# Tuning a minibinder against an aspartyl protease

The starting design was a 94-residue minibinder that laid its third and fourth helices against an aspartyl protease from unclassified Nitrososphaerota. All structures and binding outcomes described here were computed, not measured.

Target sequence: MKIQLEAQNGVYLAACMLNGQHRLLGIVDSGASNSYVTAETRKRADLEPTGRSQTFMCIHGMLHKDARLTAYRGLLTLGTRSGSGTVYEIDARLAVGGLSVGAVLGRDVLRNFNVALNWLDGTGFLEDAGRG

Starting binder sequence: MSKRKRKKKEAIDNIMYILKEYGDISEKYLKQLVSVRDQILASDDKEELLKLRDKLEEVYEAAVKERPISSENFLKVVRNFVQVDDVIEKYVNS

Folding the sequences together gives this model.
């Protein structure tokens, strides 16, 4: 099974579901071990906090001691595969091509797929091998 | 018709087209989507628009549970839902 991706300025987007009820666009980010949601997504989906938080390092190589993100119960689903059931709220608005993006899809969900990116024609897909 | 009203109509019509052509949407849910579309286009009320946005999502979810769509068409539908959401958010926050 293949999940269609859309490329915009080097950013790949997937359509996904949150808690089986809320559809949104997510940035495909294999460099992230966890998945994130925007504050708007957290509010709209009325996510339940877990009571935990975790410190996250900036992609540009700095550990931010004050970059503590709150964890919420949120099951991100791509096709038939799901993430960990935990998402972290980021205090940022994400937009690609003038469209709001509600999530960053990390390895907790992406590890279920082979990631195929066709840079030259701006297409891509996630491939589920169909194994149990 | 204003630009904002045209953008709302276009996004909802694209969702309905995709569901009709590729998702096998039943007439029951198609009628509900048309009704919600017309109410969204007619409304300038903040609270009503937020409720209609939620209603649009509910009808879509019921339709997709009845008749799933392909991942390619799902991406197109979600893009259009995001567009409708953006228009409604501008009304609410203006």
């Amino acid at each position: 099974m293949k999940i269609q991706l859309e490329a915009q300025n080097g950013v790949y987007l997937a359509a996904c579901m949150l808690n089986g009820q809320h559809r949104l666009l997510g940035i495909v980010d294999s460099g992230a071990s966890n998945s994130y949601v925007t504050a708007e997504t957290r509010k709209r989906a009325d996510l339940e906090p877990t009571g935990r938080s975790q410190t996250f390092m900036c992609i540009h190589g700095m550990l931010h001691k004050d970059a503590r993100l709150t964890a919420y119960r949120g099951l991100l689903t791509l096709g038939t595969r799901s993430g960990s059931g935990t998402v972290y709220e980021i205090d940022a608005r994400l937009a690609v091509g003038g469209l709001s993006v509600g999530a960053v899809l990390g390895r907790d969900v992406l590890r279920n797929f082979n990631v195929a990116l066709n840079w030259l024609d701006g297409t891509g897909f996630l491939e589920d091998a169909g194994r149990g | 018709m204003s630009k904002r009203k045209r953008k709302k109509k276009e996004a909802i019509d694209n969702i309905m087209y995709i569901l009709k052509e590729y998702g096998d949407i039943s007439e029951k849910y198609l009628k509900q989507l048309v009704s919600v579309r017309d109410q969204i286009l007619a409304s300038d009320d903040k609270e009503e628009l937020l409720k209609l946005r939620d209603k649009l999502e509910e009808v879509y979810e019921a339709a997709v549970k009845e008749r799933p769509i392909s991942s390619e068409n799902f991406l197109k539908v979600v893009r259009n839902f995001v567009q409708v959401d953006d228009v409604i958010e501008k009304y609410v926050n203006s």

Helix 4 lay across the target's strands, with binder Phe74, Leu75, Val78 and Val82 covering the surface around target Ala15 and Leu25. From helix 3, binder Glu57, Tyr60 and Glu61 gathered around target Arg23. Target Arg44 formed salt bridges with binder Glu57 and Asp85, but also sat near the like charge of binder Arg53.

Each mutant was made from the best design so far, and its edits carried forward only if it outranked that design.

## Mutant 1

Changing glutamate 57 to lysine, phenylalanine 81 to tyrosine and aspartate 86 to proline made predicted binding far weaker. No reliable pose emerged. Lysine probably repelled the target's Arg23 and Arg44, both former salt-bridge partners, while proline may have distorted helix 4.

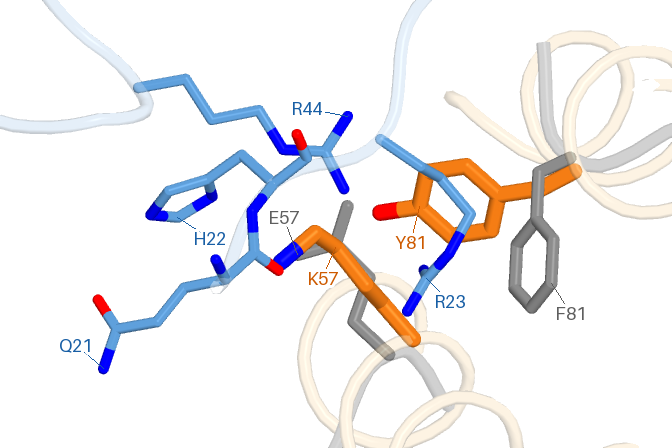
Glutamate 57 to lysine and phenylalanine 81 to tyrosine, overlaid on the earlier pose near target Arg23 and Arg44, with old side chains gray, new ones orange and target residues blue. These views use one predicted model apiece and draw its polar contacts as dashes; the text follows the consensus of the predictions, so the two can differ.

## Mutant 2

With arginine 53 to glutamate and valine 82 to glutamine, predicted affinity decreased sharply. The binder could not be placed with confidence. An acid should suit target Arg44, so suspicion fell on the polar glutamine, which replaced a valine nestled against target Leu25 and Ser100.

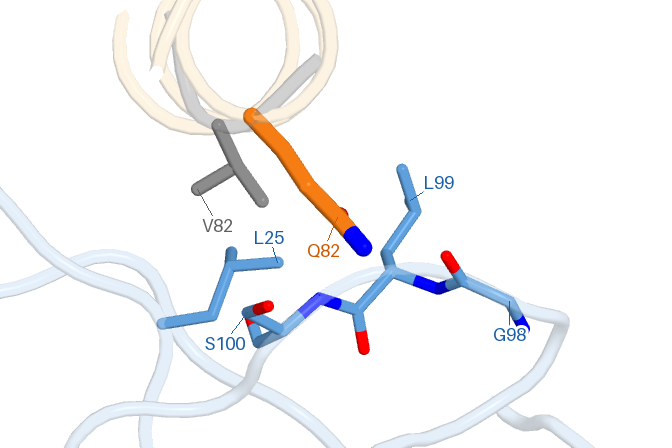
Valine 82 to glutamine, overlaid on the earlier pose near target Leu25 and Ser100.

## Mutant 3

The mutant combining glutamate 61 to glutamine, phenylalanine 81 to isoleucine and aspartate 86 to threonine was inferior by the score. Its pose was uncertain. The edits removed a charge and a ring from beside target Arg23, and may have disturbed the hydrogen bond to target Ser100.

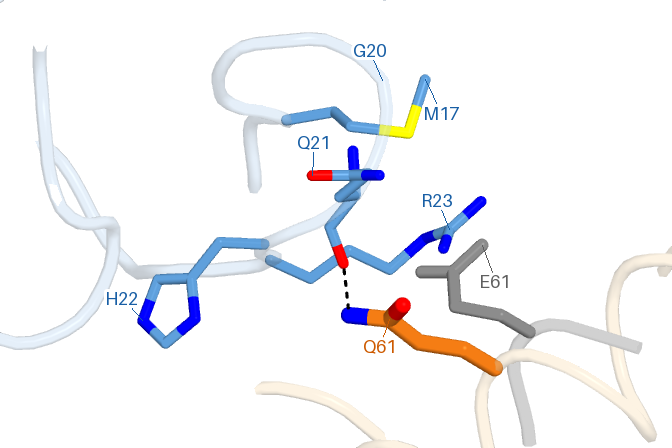
Glutamate 61 to glutamine, beside target Gln21, His22 and Arg23.

## Mutant 4

After arginine 53 to aspartate, glutamate 61 to tryptophan and serine 71 to histidine, the modelled interface deteriorated severely. Binder Ser71 had hydrogen-bonded to the backbone of target Lys2 and Gln4, a close approach that histidine might not fit. Tryptophan also gave up a salt bridge, but no dependable pose was available to check either explanation.

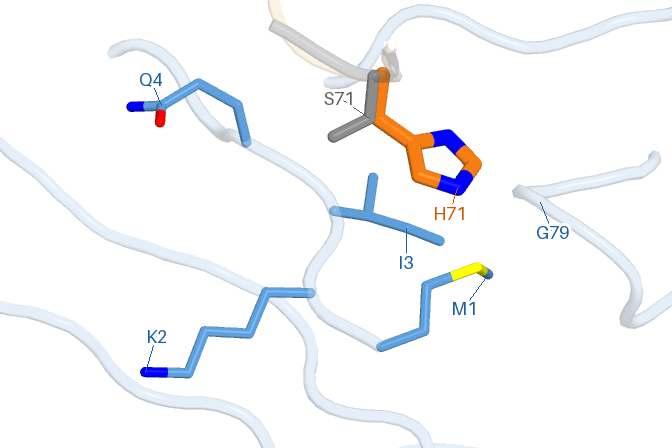
Serine 71 to histidine, overlaid on the earlier pose near target Lys2 and Gln4.

## Mutant 5

Changing glutamate 57 to glutamine and glutamine 83 to tryptophan left predicted binding essentially unchanged. Binder Gln57 rested against target Arg23 without either of glutamate's salt bridges, while binder Asp54 picked up one to target Arg44, perhaps compensating. The tryptophan found no consistent partner. Neither edit was kept.

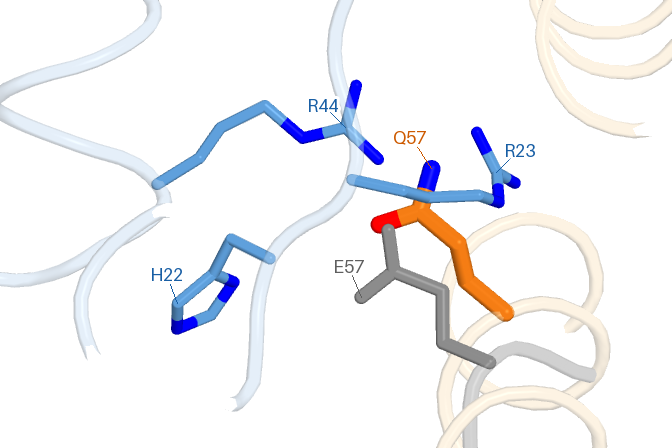
Glutamate 57 to glutamine, with target His22, Arg23 and Arg44.

## Mutant 6

Arginine 53 to lysine, paired with aspartate 86 to lysine, decreased predicted affinity greatly. The docking became ambiguous. The first edit preserved the positive charge near target Arg44, so the likelier cause was replacing the short acid that had hydrogen-bonded to target Ser100.

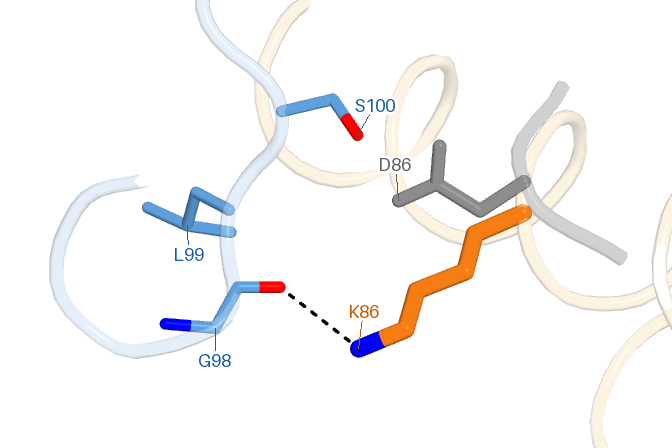
Aspartate 86 to lysine, beside target Leu99 and Ser100.

## Mutant 7

With arginine 53 to glutamate and leucine 75 to methionine, predicted binding was weaker. Binder Leu75 had fitted among target Gln4, Glu6 and Ala15. A more flexible methionine may have filled that space less snugly, although the pose was too doubtful to tell.

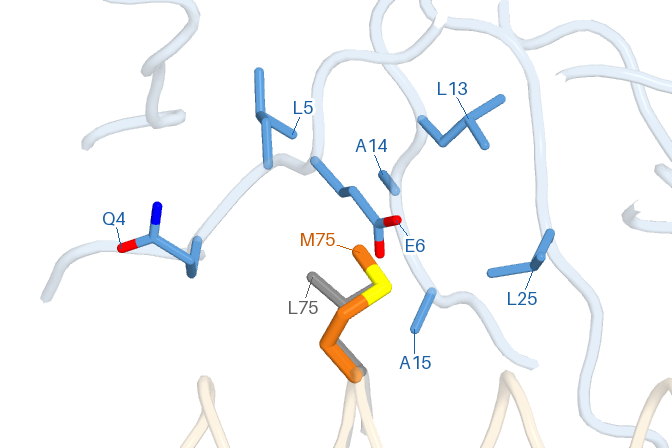
Leucine 75 to methionine, among target Gln4, Glu6 and Ala15.

## Mutant 8

Together, glutamate 61 to methionine, leucine 75 to isoleucine and valine 78 to alanine gave a mutant far inferior by the score. It had no convincing placement. Binder Val78 had touched target Ala15, Arg23, Leu24 and Leu25, so alanine plausibly left a central cavity, compounded by a reshaped neighbour and a lost salt bridge.

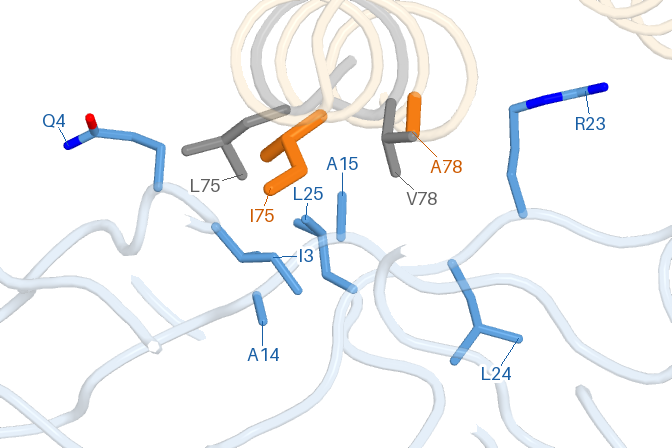
Leucine 75 to isoleucine and valine 78 to alanine, overlaid on the earlier pose near target Ala15 and Leu25.

## Mutant 9

On changing glutamate 72 to arginine, phenylalanine 74 to glutamine and valine 82 to leucine, the modelled interface deteriorated badly. The original side chains had covered target Gln4, Ala15, Arg23, Leu25 and Ser100. Leucine may have crowded the valine's site, but with three edits and an unresolved pose, the cause stayed open.

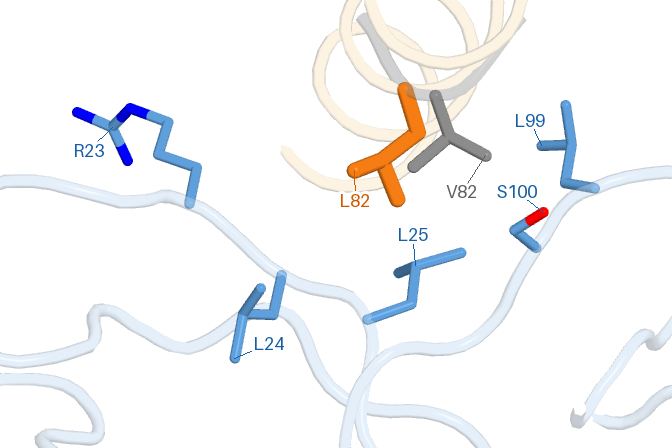
Valine 82 to leucine, near target Leu25, Leu99 and Ser100.

## Mutant 10

Serine 71 to threonine and valine 78 to tryptophan made predicted binding much weaker. No trustworthy complex resulted. Valine had already sat close against the target's strands, so a bulky indole probably held the helix away from them.

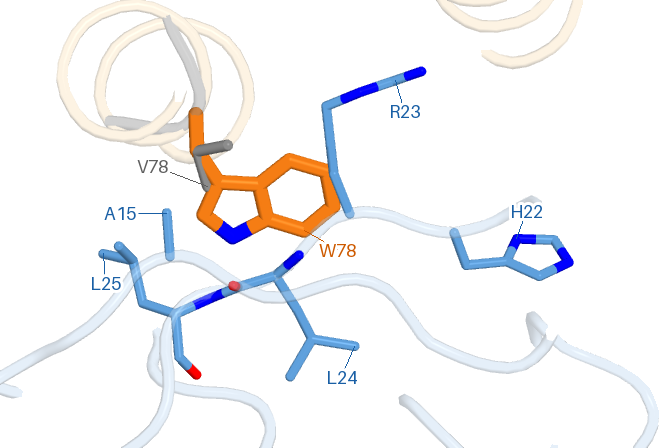
Valine 78 to tryptophan, overlaid on the earlier pose near target Ala15, Arg23 and Leu25.

## Mutant 11

With arginine 53 to tyrosine, glutamate 61 to asparagine and arginine 79 to lysine, predicted affinity increased. Binder Tyr53 leaned on target Arg44 where like charges had faced each other, and binder Asp54 gained a salt bridge to that arginine. Binder Asn61 exchanged glutamate's salt bridge for hydrogen bonds to target Arg23 and the backbone of target Gln21. Binder Lys79 kept the contacts with target Glu6 and Leu99 and added target Leu25.

Relieved repulsion and closer packing may both have helped. All three edits carried forward in the new best design so far.

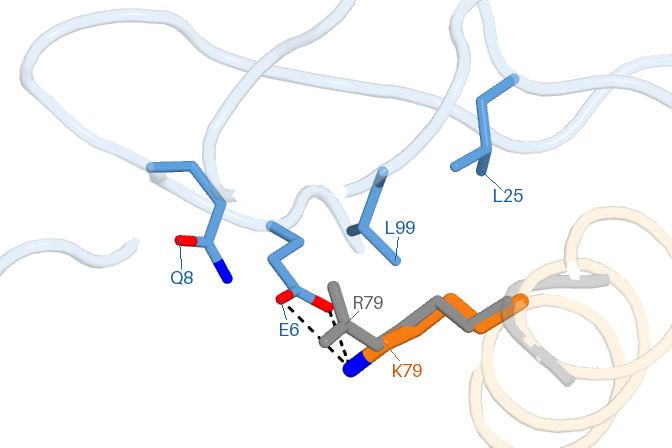
Arginine 79 to lysine, among target Glu6, Leu25 and Leu99.

## Mutant 12

Combining glutamate 57 to leucine, serine 71 to aspartate and valine 78 to tryptophan proved markedly inferior by the score. The binder's position was indeterminate. Tryptophan again looked too large, while the other edits removed salt bridges to target Arg23 and Arg44 and endangered a backbone hydrogen bond to target Gln4.

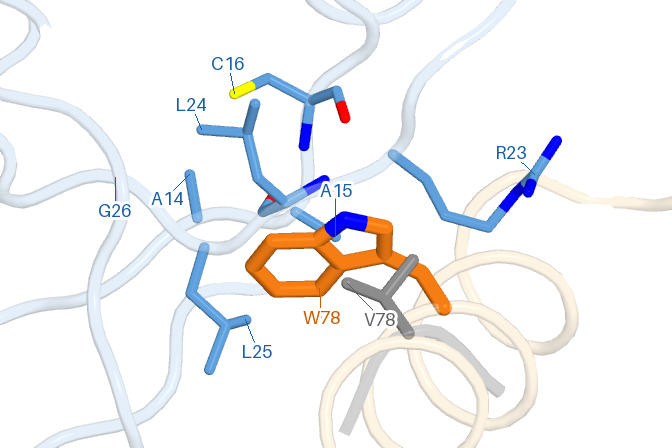
Valine 78 to tryptophan, overlaid on the earlier pose near target Ala15, Leu24 and Leu25.

## Mutant 13

After phenylalanine 74 to glutamate and glutamine 83 to arginine, the modelled interface improved greatly. The phenyl ring had lain against target Ala15, Cys16, Met17 and Arg23, whereas glutamate formed a salt bridge with that arginine. Binder Arg83 reached target Leu99, where glutamine had made no lasting contact.

Helix 3 rearranged its contacts too. Binder Glu57 traded its salt bridges for a hydrogen bond to the backbone of target Arg23, and binder Leu50 took over from Tyr53 against target Arg44. Better charge pairing and wider coverage of the loop were plausible reasons, though neither edit was tested alone. This became the best design so far.

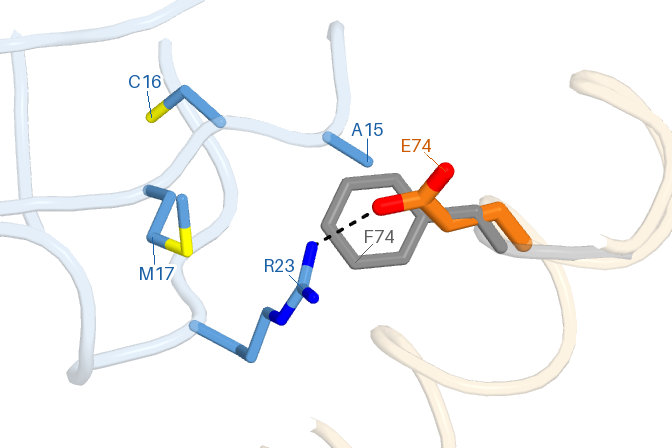
Phenylalanine 74 to glutamate, with target Ala15, Met17 and Arg23.

## Mutant 14

Changing glutamate 57 to arginine, leucine 75 to arginine and aspartate 86 to leucine decreased predicted affinity steeply. No credible pose remained. The edits probably disrupted hydrogen bonds to target His22, Arg23 and Ser100, and forced a charge onto the nonpolar surface at target Ala15.

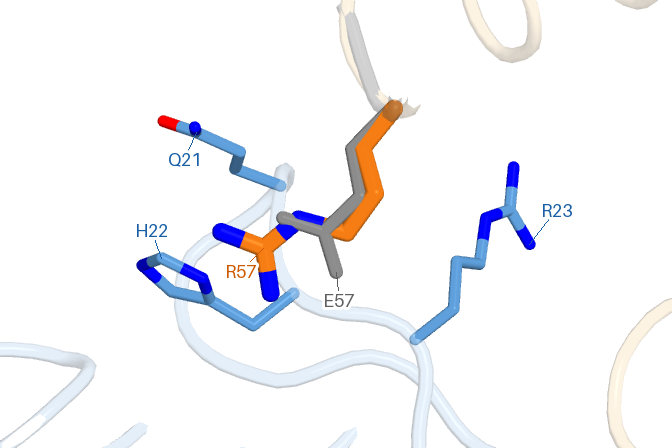
Glutamate 57 to arginine, overlaid on the earlier pose near target His22 and Arg23.

## Mutant 15

With leucine 50 to lysine, serine 71 to valine and lysine 79 to isoleucine, predicted binding was far weaker. Binder Lys50 only grazed target Arg44. Valine still touched target Ile3 but had no hydroxyl to offer the backbone of target Gln4. Isoleucine lost the salt bridge to target Glu6, and binder positions 79, 82 and 83 all let go of target Leu99. The losses probably added up.

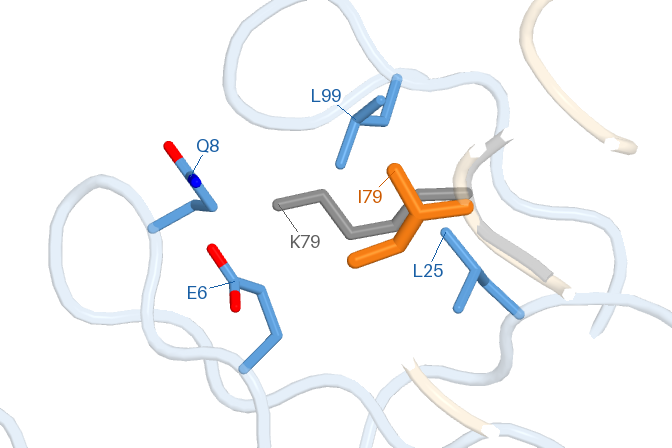
Lysine 79 to isoleucine, near target Glu6, Leu25 and Leu99.

## Mutant 16

The mutant carrying tyrosine 53 to arginine and glutamate 89 to methionine was greatly inferior by the score. Methionine relieved a like-charge pairing with target Glu40 but sacrificed a salt bridge to target Arg44, which now faced a binder arginine again. Binder Leu50, Glu57 and Asn61 each lost a contact as well. Charge balance around target Arg44 seemed to outweigh the relief.

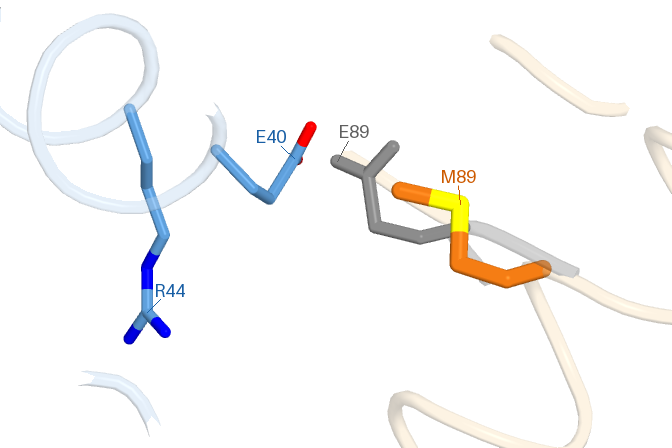
Glutamate 89 to methionine, beside target Glu40 and Arg44.

## Mutant 17

Following aspartate 54 to leucine and glutamate 74 to tryptophan, the modelled interface deteriorated sharply. The two acids had paired with target Arg44 and Arg23, respectively. Leucine merely brushed target His22, and tryptophan's packing against target Ala15 and Arg23 apparently could not make up for the missing salt bridges.

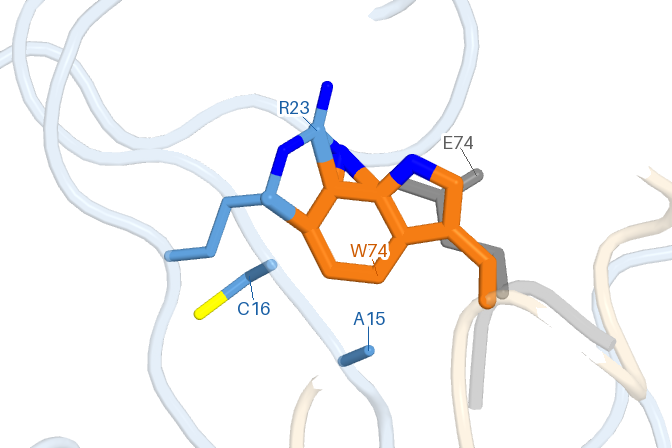
Glutamate 74 to tryptophan, with target Ala15, Cys16 and Arg23.

## What the predictions favored

Mutant 13 was the best overall, with far stronger predicted binding than the start and a confidently modelled interface. It carried Tyr53, Asn61, Glu74, Lys79 and Arg83.

Final binder sequence: MSKRKRKKKEAIDNIMYILKEYGDISEKYLKQLVSVRDQILASDDKEELLKLYDKLEEVYNAAVKERPISSENELKVVKNFVRVDDVIEKYVNS

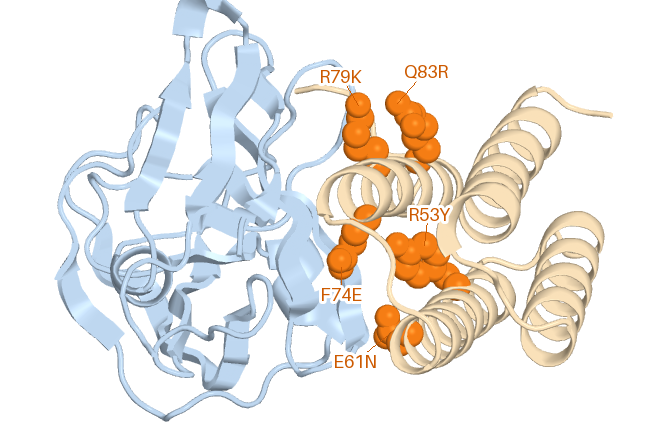
The final complex, with the target pale blue, the binder pale orange and side chains that differ from the start as orange spheres.

The predictions favored a compact aliphatic core of binder Leu75, Val78 and Val82 over target Ala15 and Leu25. Small hydrogen-bonding residues flanked it, with binder Ser71 at the backbone of target Gln4 and binder Asp86 at target Ser100. The long side chains of binder Lys79 and Arg83 reached target Leu99, the lysine also pairing with target Glu6.

The target's two arginines called for acids supported by packing. Target Arg23 was held by binder Glu74, the ring of Tyr60 and hydrogen bonds from Glu57 and Asn61. Target Arg44 was met by binder Asp54, Asp85, Glu89 and Leu50.

Because edits always came in groups, individual preferences remained inferences. On that evidence, the predictions argued against positive charge near either target arginine, resized or polar residues in the core, larger side chains at binder position 71, and proline within helix 4.